# Designing a minibinder for a leucine-rich repeat protein

The target is a leucine-rich repeat domain-containing protein from Candidatus Lokiarchaeota archaeon Loki_b31.

Target sequence: MQFITYQGQKFEVSDNTLILGNHGIEKISKIIGLKGLLNLEALYLFNNKISEIRDLNNLINLEKLNLYGNKIKKIKNLYPLTKVDTLFLSENKFEEIKGLSELKNLQNLSLEDNQISEIKGLAAN

Starting binder: MEEALEKAREIVEKYKDDPEKLKEGVGDLVKELQKSDDPEVRKFAKFLAIGLKQGFTAKDYIAFLLQ

Here is the predicted structure of the unmutated complex.
Amino acid sequence: MQFITYQGQKFEVSDNTLILGNHGIEKISKIIGLKGLLNLEALYLFNNKISEIRDLNNLINLEKLNLYGNKIKKIKNLYPLTKVDTLFLSENKFEEIKGLSELKNLQNLSLEDNQISEIKGLAAN
Amino acid sequence: MEEALEKAREIVEKYKDDPEKLKEGVGDLVKELQKSDDPEVRKFAKFLAIGLKQGFTAKDYIAFLLQ
């Protein structure tokens, strides 16, 4: 049985899925054991306090990544995750959308309620 | 599976301002879905139950149910 540890608490992987919504997570690197979950297919990290997408590069079998409701400003460090087909980034702090070109399987992308540069672009125009 | 997802969303919307009724409603749905002949529906029930164990609020269920 696979699990990870966050702040001393164990969370089990179920059906190649890990659910860690609303645990006050600020840094993905603090999720002990995550980088060893090589077969993980879905990762739910919604409603946390994450400001950077990092430390996910080993999850090469990941198909769904839910980062809804965090504090992320830039899409980066996703290029190794070529199997991702569903990416939820709504309710973050994005100002521009770049860095998705390597996700060739992407079919479902959610970006509502951000600060997309289109709004800042209007201000610069 | 579409019906199961829709039932979960209806419960969350109905009880979004009542944490105890939300917990009860999701719990009742988990019990119903665990009896399904569809393995994908039973898997969905397991994920809803994980949410109950973790103390998901309405906001958490909304984020989880985006599918």
């Amino acid at each position: 049985m696979q699990f990870i540890t966050y702040q001393g608490q164990k969370f089990e992987v179920s059906d190649n899925t890990l659910i860690l919504g609303n645990h006050g997570i600020e840094k993905i690197s603090k999720i002990i054991g995550l980088k060893g979950l090589l077969n993980l297919e879905a990762l739910y990290l919604f409603n946390n306090k994450i400001s950077e997408i990092r430390d996910l590069n080993n999850l090469i079998n990941l198909e769904k990544l839910n980062l809804y409701g965090n504090k992320i400003k830039k899409i980066k460090n996703l290029y190794p995750l070529t199997k991702v087909d569903t990416l939820f980034l709504s309710e973050n702090k994005f100002e521009e959308i770049k860095g998705l070109s390597e996700l060739k399987n992407l079919q479902n992308l959610s970006l509502e309620d951000n600060q997309i540069s289109e709004i800042k672009g209007l201000a610069a125009n | 599976m579409e019906e199961a997802l829709e039932k979960a969303r209806e419960i969350v919307e109905k009880y979004k301002d009542d944490p105890e009724k939300l917990k009860e409603g999701v719990g009742d749905l988990v019990k119903e879905l665990q009896k399904s002949d569809d393995p994908e529906v039973r898997k969905f029930a397991k994920f809803l139950a994980i949410g109950l164990k973790q103390g998901f609020t309405a906001k958490d269920y909304i984020a989880f149910l985006l599918q």

All structures and effects on binding described here are computed, not measured.

## Helix 4 and the loop before it

Problem: The binder's K59 and D60 both hydrogen-bond to target N47, and D60 also bonds to target N22 and rests against F46. What do the mutations K59->Q and D60->Y do?

Solution: Predicted binding is greatly reduced, and no reliable bound structure emerges. A bulky tyrosine may fit poorly between the target's asparagines, though either mutation could be responsible.

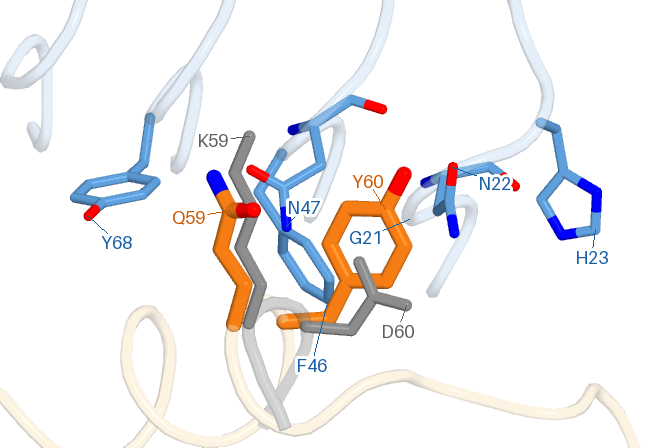
K59->Q and D60->Y overlaid on the earlier pose near target N22, F46 and N47, with old side chains gray, new ones orange and target residues blue. In every panel, a dashed line is a polar contact in that particular model; some don't hold up in repeat predictions, and the text doesn't count them.

Problem: The binder's loop residue F56 lies against target I19, G21 and F46. How does F56->M fare?

Solution: It is predicted to be severely damaging, leaving the binder's placement uncertain. In this design, a flexible chain apparently cannot replace the flat ring.

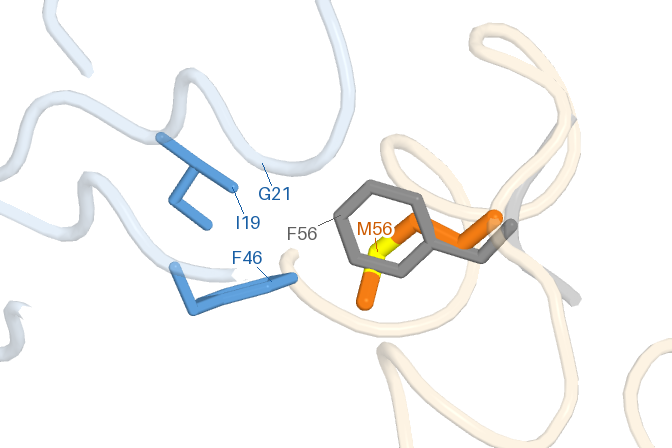
F56->M overlaid on the earlier pose by target I19, G21 and F46.

Problem: What if F56->M, at that same patch, comes with D60->E, which lengthens the acid bonded to target N22 and N47?

Solution: The result is a large predicted loss, with no dependable pose. F56->M does this alone, so the glutamate's effect is unknown.

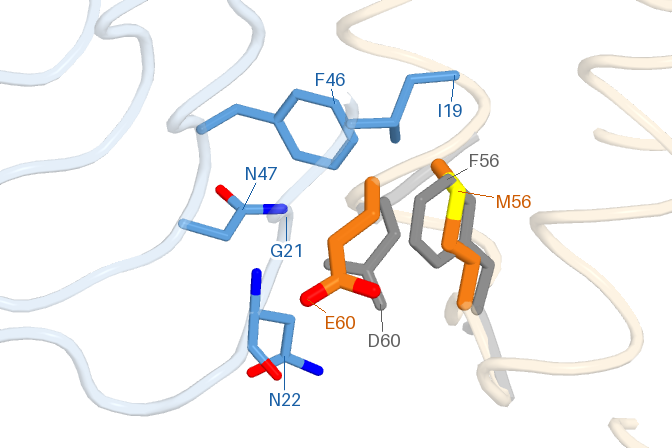
F56->M and D60->E overlaid on the earlier pose near target I19, N22, F46 and N47.

## Helix 3

Problem: The binder's K46 forms a salt bridge with target D15, while its F47 covers target T17 and I19. What follows from K46->H with F47->I?

Solution: The pair is predicted to weaken binding sharply, and the complex cannot be modelled with confidence. Histidine is shorter than lysine and mostly uncharged, so it probably gives up the salt bridge. Losing the ring at 47 may also matter.

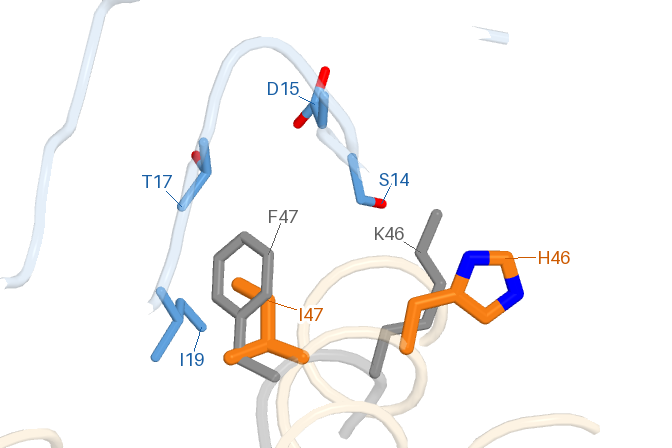
K46->H and F47->I beside target D15, T17 and I19.

Problem: The binder's F47 and I50 both touch target I19, with F47 also on T17. How do F47->R and I50->L affect binding?

Solution: Predicted binding falls steeply. L50 still touches target I19, but R47 leaves T17 and I19 to hydrogen-bond with target Y44. Despite new packing by the binder's F64 and Q67, its K43 and K46 lose target D15, and its Q54 loses target F11. This suggests that helix 3 shifts out of place.

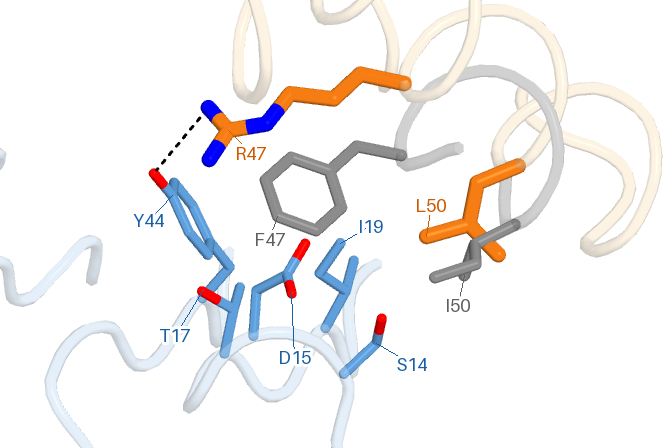
F47->R and I50->L with target D15, T17, I19 and Y44.

## Around target I19 and F46

Problem: F56->L puts a branched aliphatic side chain where the binder's ring meets target I19, G21 and F46. What is the effect?

Solution: A large predicted loss follows, without a trustworthy pose. Hydrophobicity alone seems insufficient here.

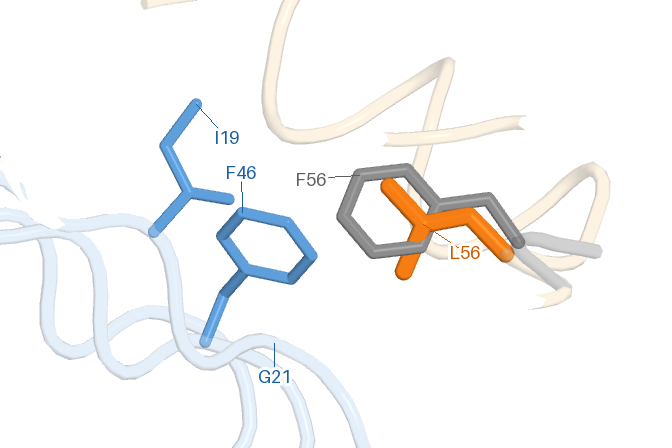
F56->L overlaid on the earlier pose by target I19, G21 and F46.

Problem: The binder's A63, in helix 4, nestles against target F46 and Y68, and its backbone bonds to target N66. Its L66, in the tail, touches target Y68 and F88. What do A63->E and L66->V do?

Solution: Together they are predicted to be highly damaging, and no clear binding mode remains. Glutamate may be too large and polar for the alanine's space, although valine could contribute.

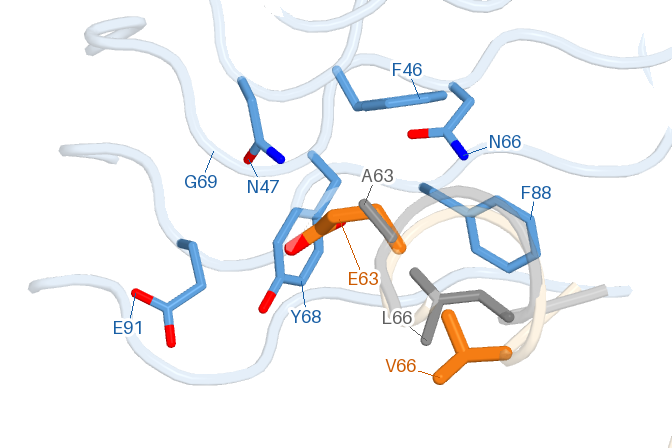
A63->E and L66->V overlaid on the earlier pose near target F46, Y68 and F88.

Problem: The binder's Q54, in helix 3, touches target F11 and H23 and hydrogen-bonds to H23 and the I19 backbone. How does Q54->D fare?

Solution: It is predicted to be tolerated, with little change, and is not kept. D54 retains only target H23, and the binder's F56 slips off target I19. New contacts may compensate, as the binder's K46 bonds to target S14 and its F64 reaches I19.

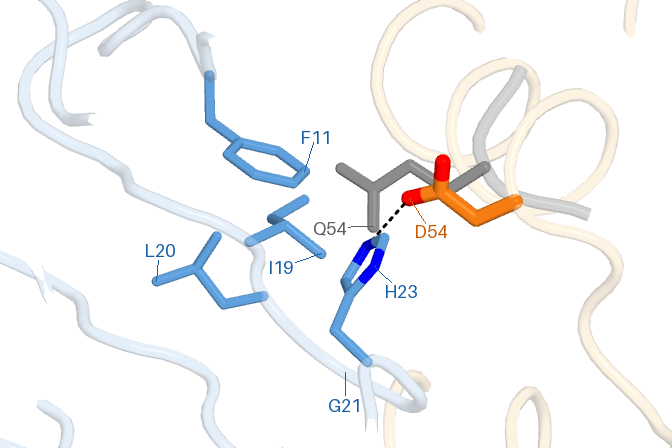
Q54->D among target F11, I19 and H23.

Problem: The binder's I50 rests on target I19, and its F64, in helix 4, on target Y44 and F46. What happens with I50->E and F64->R?

Solution: Predicted binding is much reduced, and the pose becomes unreliable. Both mutations put charge against hydrophobic surface, which is probably costly.

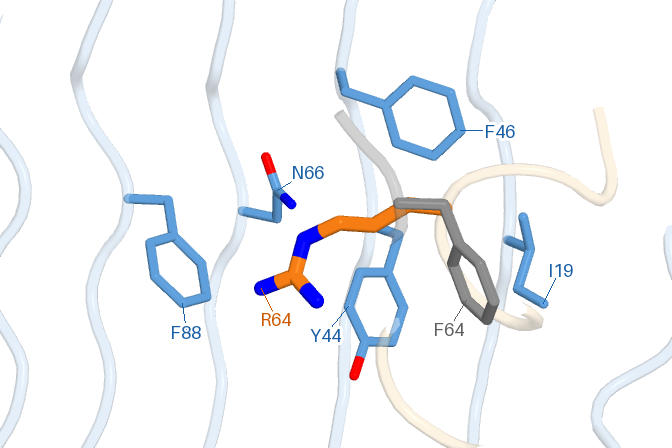
F64->R near target I19, Y44 and F46.

Problem: A63->Q replaces the binder's methyl group against target F46 and Y68 with a longer, neutral side chain. What results?

Solution: This mutation is predicted to weaken binding drastically, with no convincing complex. Since glutamine is uncharged, size is a plausible problem for both it and glutamate.

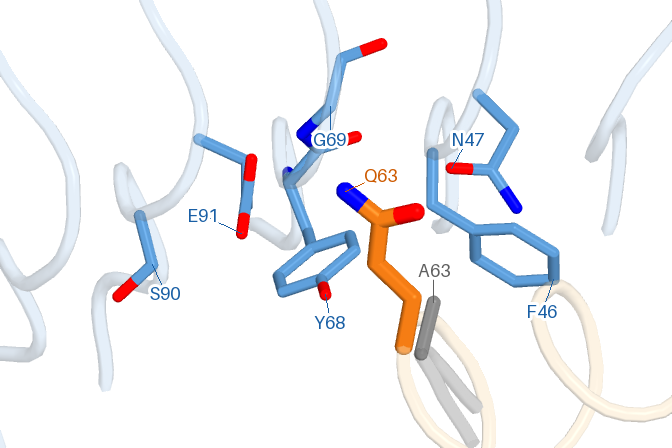
A63->Q overlaid on the earlier pose by target F46 and Y68.

## The surface near target D15

Problem: The binder's F47 covers target T17 and I19, while its I62, in helix 4, makes no lasting target contact. What do F47->H and I62->R do?

Solution: The pair is predicted to be advantageous and is carried forward. H47 keeps the packing and adds a hydrogen bond to the target's S14 backbone. The binder's F64 gains target I19, while its K59 loses the backbone bond to target N47. A polar ring plausibly suits this partly polar site. R62 still makes no steady contact, but an indirect contribution cannot be excluded.

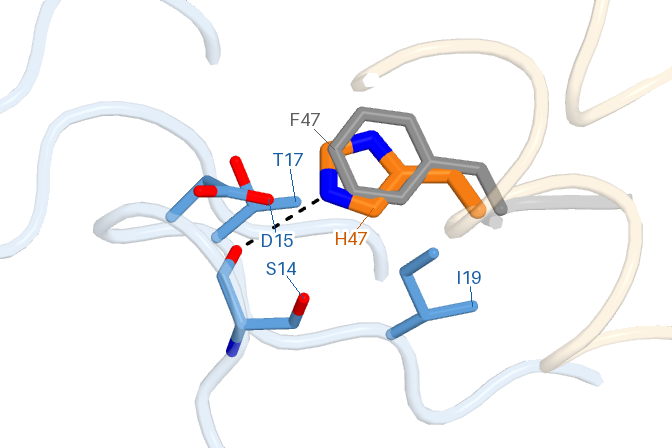
F47->H beside target S14, D15, T17 and I19.

Problem: In the best design so far, K43 of helix 3 leans on target D15, and F56 spans target I19, G21 and F46. How do K43->N and F56->L fare?

Solution: They bring a large predicted loss. N43 still touches target D15, but L56 reaches only target F46. Leucine is a likely cause, given its earlier result alone, though removing a positive charge near D15 may also count.

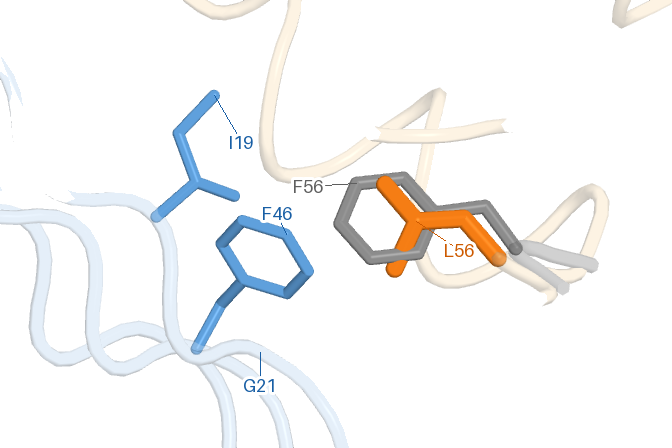
F56->L with target I19, G21 and F46.

Problem: K46->R changes the binder residue that forms the salt bridge with target D15. What is the effect?

Solution: Predicted binding is improved, and R46 joins the best design so far. The salt bridge persists, and the binder's H47 now hydrogen-bonds to D15 too. Arginine's broad, charged tip may hold the aspartate where both residues can engage it.

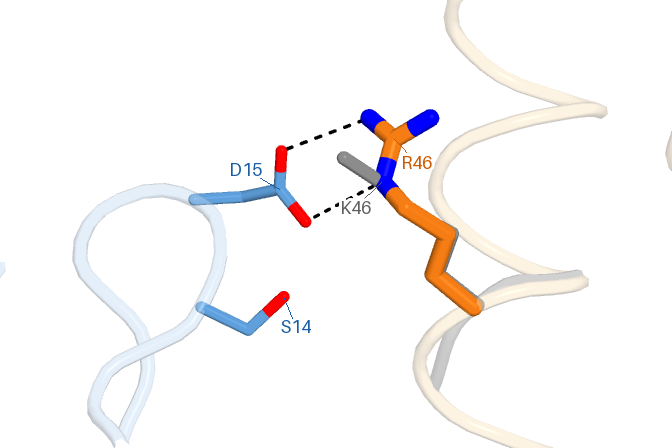
K46->R beside target S14 and D15.

## The loop, helix 4 and the tail

Problem: The binder's K59 lies against target N47, and its L66 against target Y68 and F88. What follows from K59->Q with L66->V?

Solution: The combination is predicted to weaken binding. Q59 only grazes N47, while V66 keeps both aromatic partners. The shorter valine may pack less snugly, but the two effects cannot be separated.

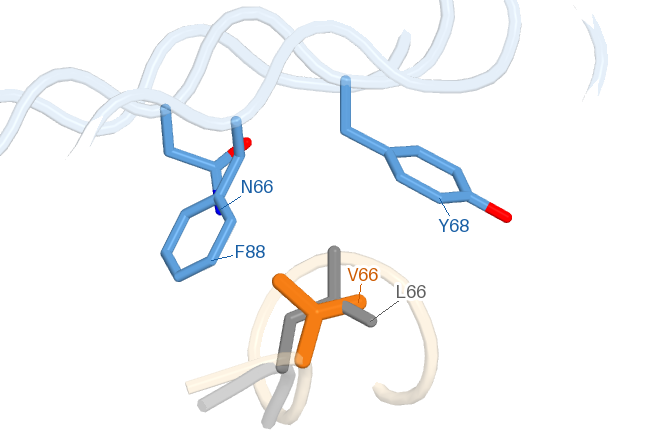
L66->V near target Y68 and F88.

Problem: The best design so far carries R46, H47 and R62, with F56 still on target I19, G21 and F46. What does F56->M do in this setting?

Solution: Predicted binding is essentially unchanged, and F56 stays. M56 touches only target F46, yet the large loss seen in the starting design does not recur. Perhaps the added bonds around target D15 make the binder less dependent on this ring.

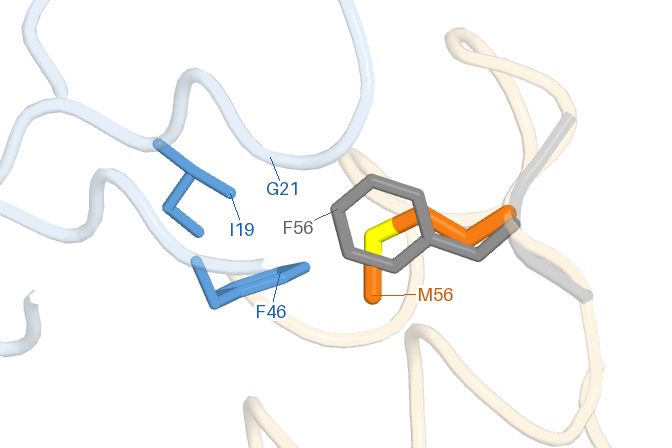
F56->M with target I19, G21 and F46.

Problem: The binder's F56 and F64 share target I19 and F46, with F56 also on G21 and F64 on Y44. How do F56->R and F64->L fare?

Solution: They are predicted to be very damaging, and the binder finds no well-defined position. Removing both rings and adding a charge probably disrupts the hydrophobic center of the interface.

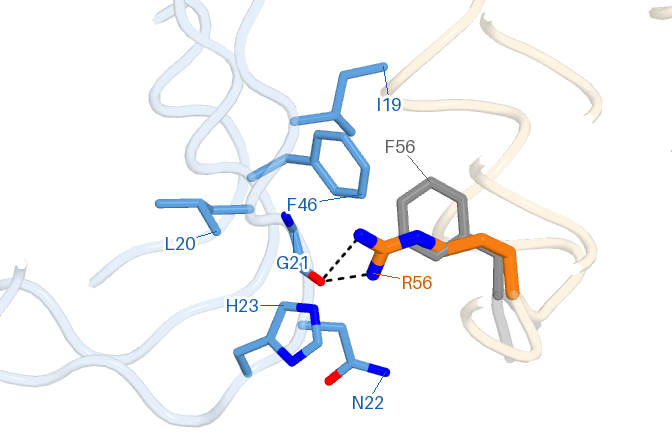
F56->R near target I19, G21 and F46.

Problem: The binder's K43 touches target D15, and its L66 touches target Y68 and F88. What do K43->E and L66->I do?

Solution: Predicted binding drops sharply. I66 keeps both partners, whereas E43 places a negative charge beside D15, and the binder's K59 loses target N47. Repulsion is the likeliest explanation, although the mutations are not tested separately.

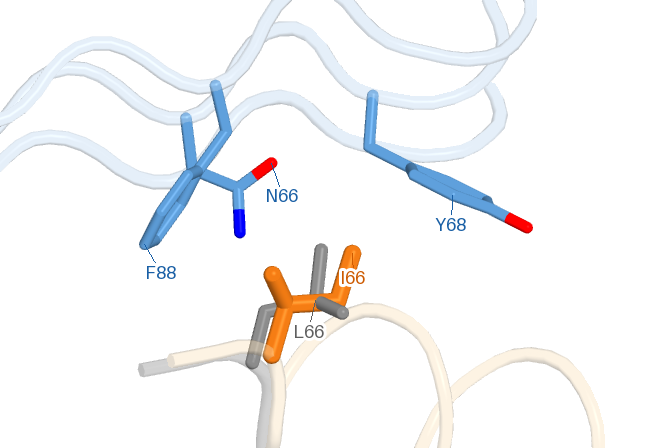
L66->I near target Y68 and F88.

Problem: The binder's F64 sits on target I19, Y44 and F46, and its L66 on target Y68 and F88. What results from F64->Y and L66->F?

Solution: This is a predicted loss. Y64 no longer reaches target I19, and F66 makes no stable contact, though the binder's Q67 picks up target F88. Either larger side chain may fit less well.

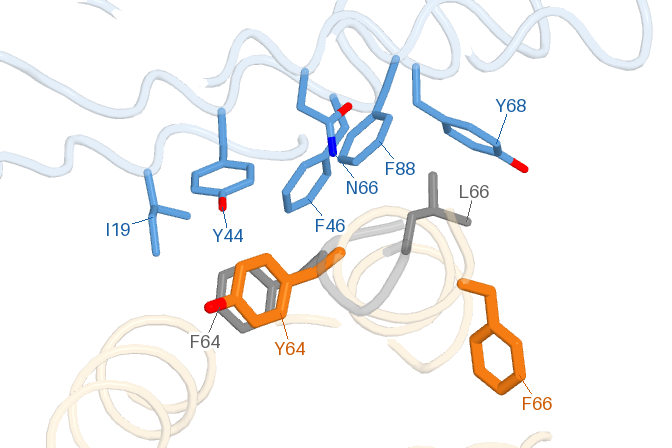
F64->Y and L66->F among target I19, Y44, F46, Y68 and F88.

Problem: The binder's L5, in helix 1, has no persistent target contact, and its K59 rests on target N47. How do L5->E and K59->E affect binding?

Solution: The pair is predicted to strengthen binding and is kept. E5 has no steady contact either, and E59 merely brushes N47, so the contacts do not explain the gain.

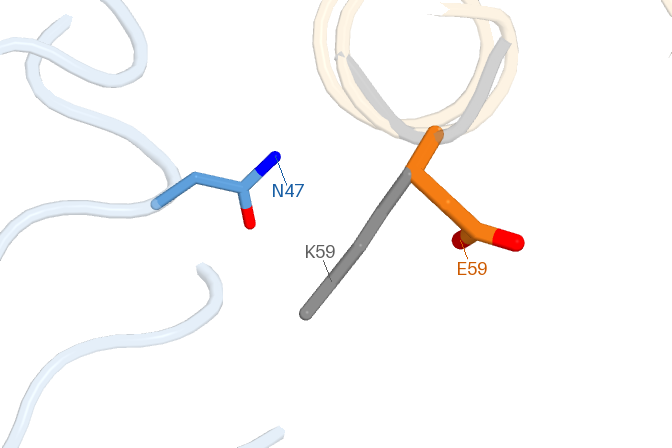
K59->E beside target N47.

## What the target wants from a binder

The best design overall carries L5->E, K46->R, F47->H, K59->E and I62->R. It has a confidently modelled interface and a large predicted gain over the start.

Final binder: MEEAEEKAREIVEKYKDDPEKLKEGVGDLVKELQKSDDPEVRKFARHLAIGLKQGFTAEDYRAFLLQ

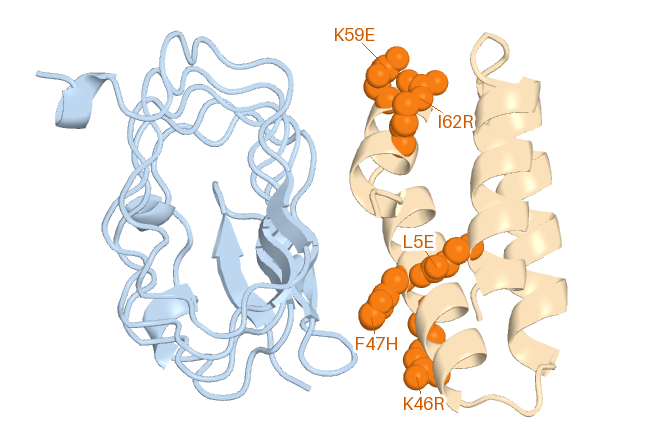
The final complex, with the target pale blue, the binder pale orange and the side chains that differ from the start as orange spheres.

Around target S14 and D15, the predictions favor positive charge and hydrogen bonding: lysine at binder position 43, arginine at 46, and at 47 a histidine that also covers target T17 and I19. An acid at 43 looks best avoided.

Across target I19, Y44, F46, Y68 and F88, they favor close hydrophobic packing from binder I50, F56, A63, F64 and L66. Position 63 appears to need a small side chain. At 56, methionine is tolerated only in the improved design, and leucine fares poorly in both settings. Designs that put charge on this surface all show large predicted losses, although each carries a second mutation.

At the polar rim, the favored design keeps binder D60 bonded to target N22 and N47, and binder Q54 bonded to target H23, where aspartate is also tolerated. The glutamates at binder positions 5 and 59 are favored as a pair, and arginine at 62 only alongside H47, so their individual value remains unknown.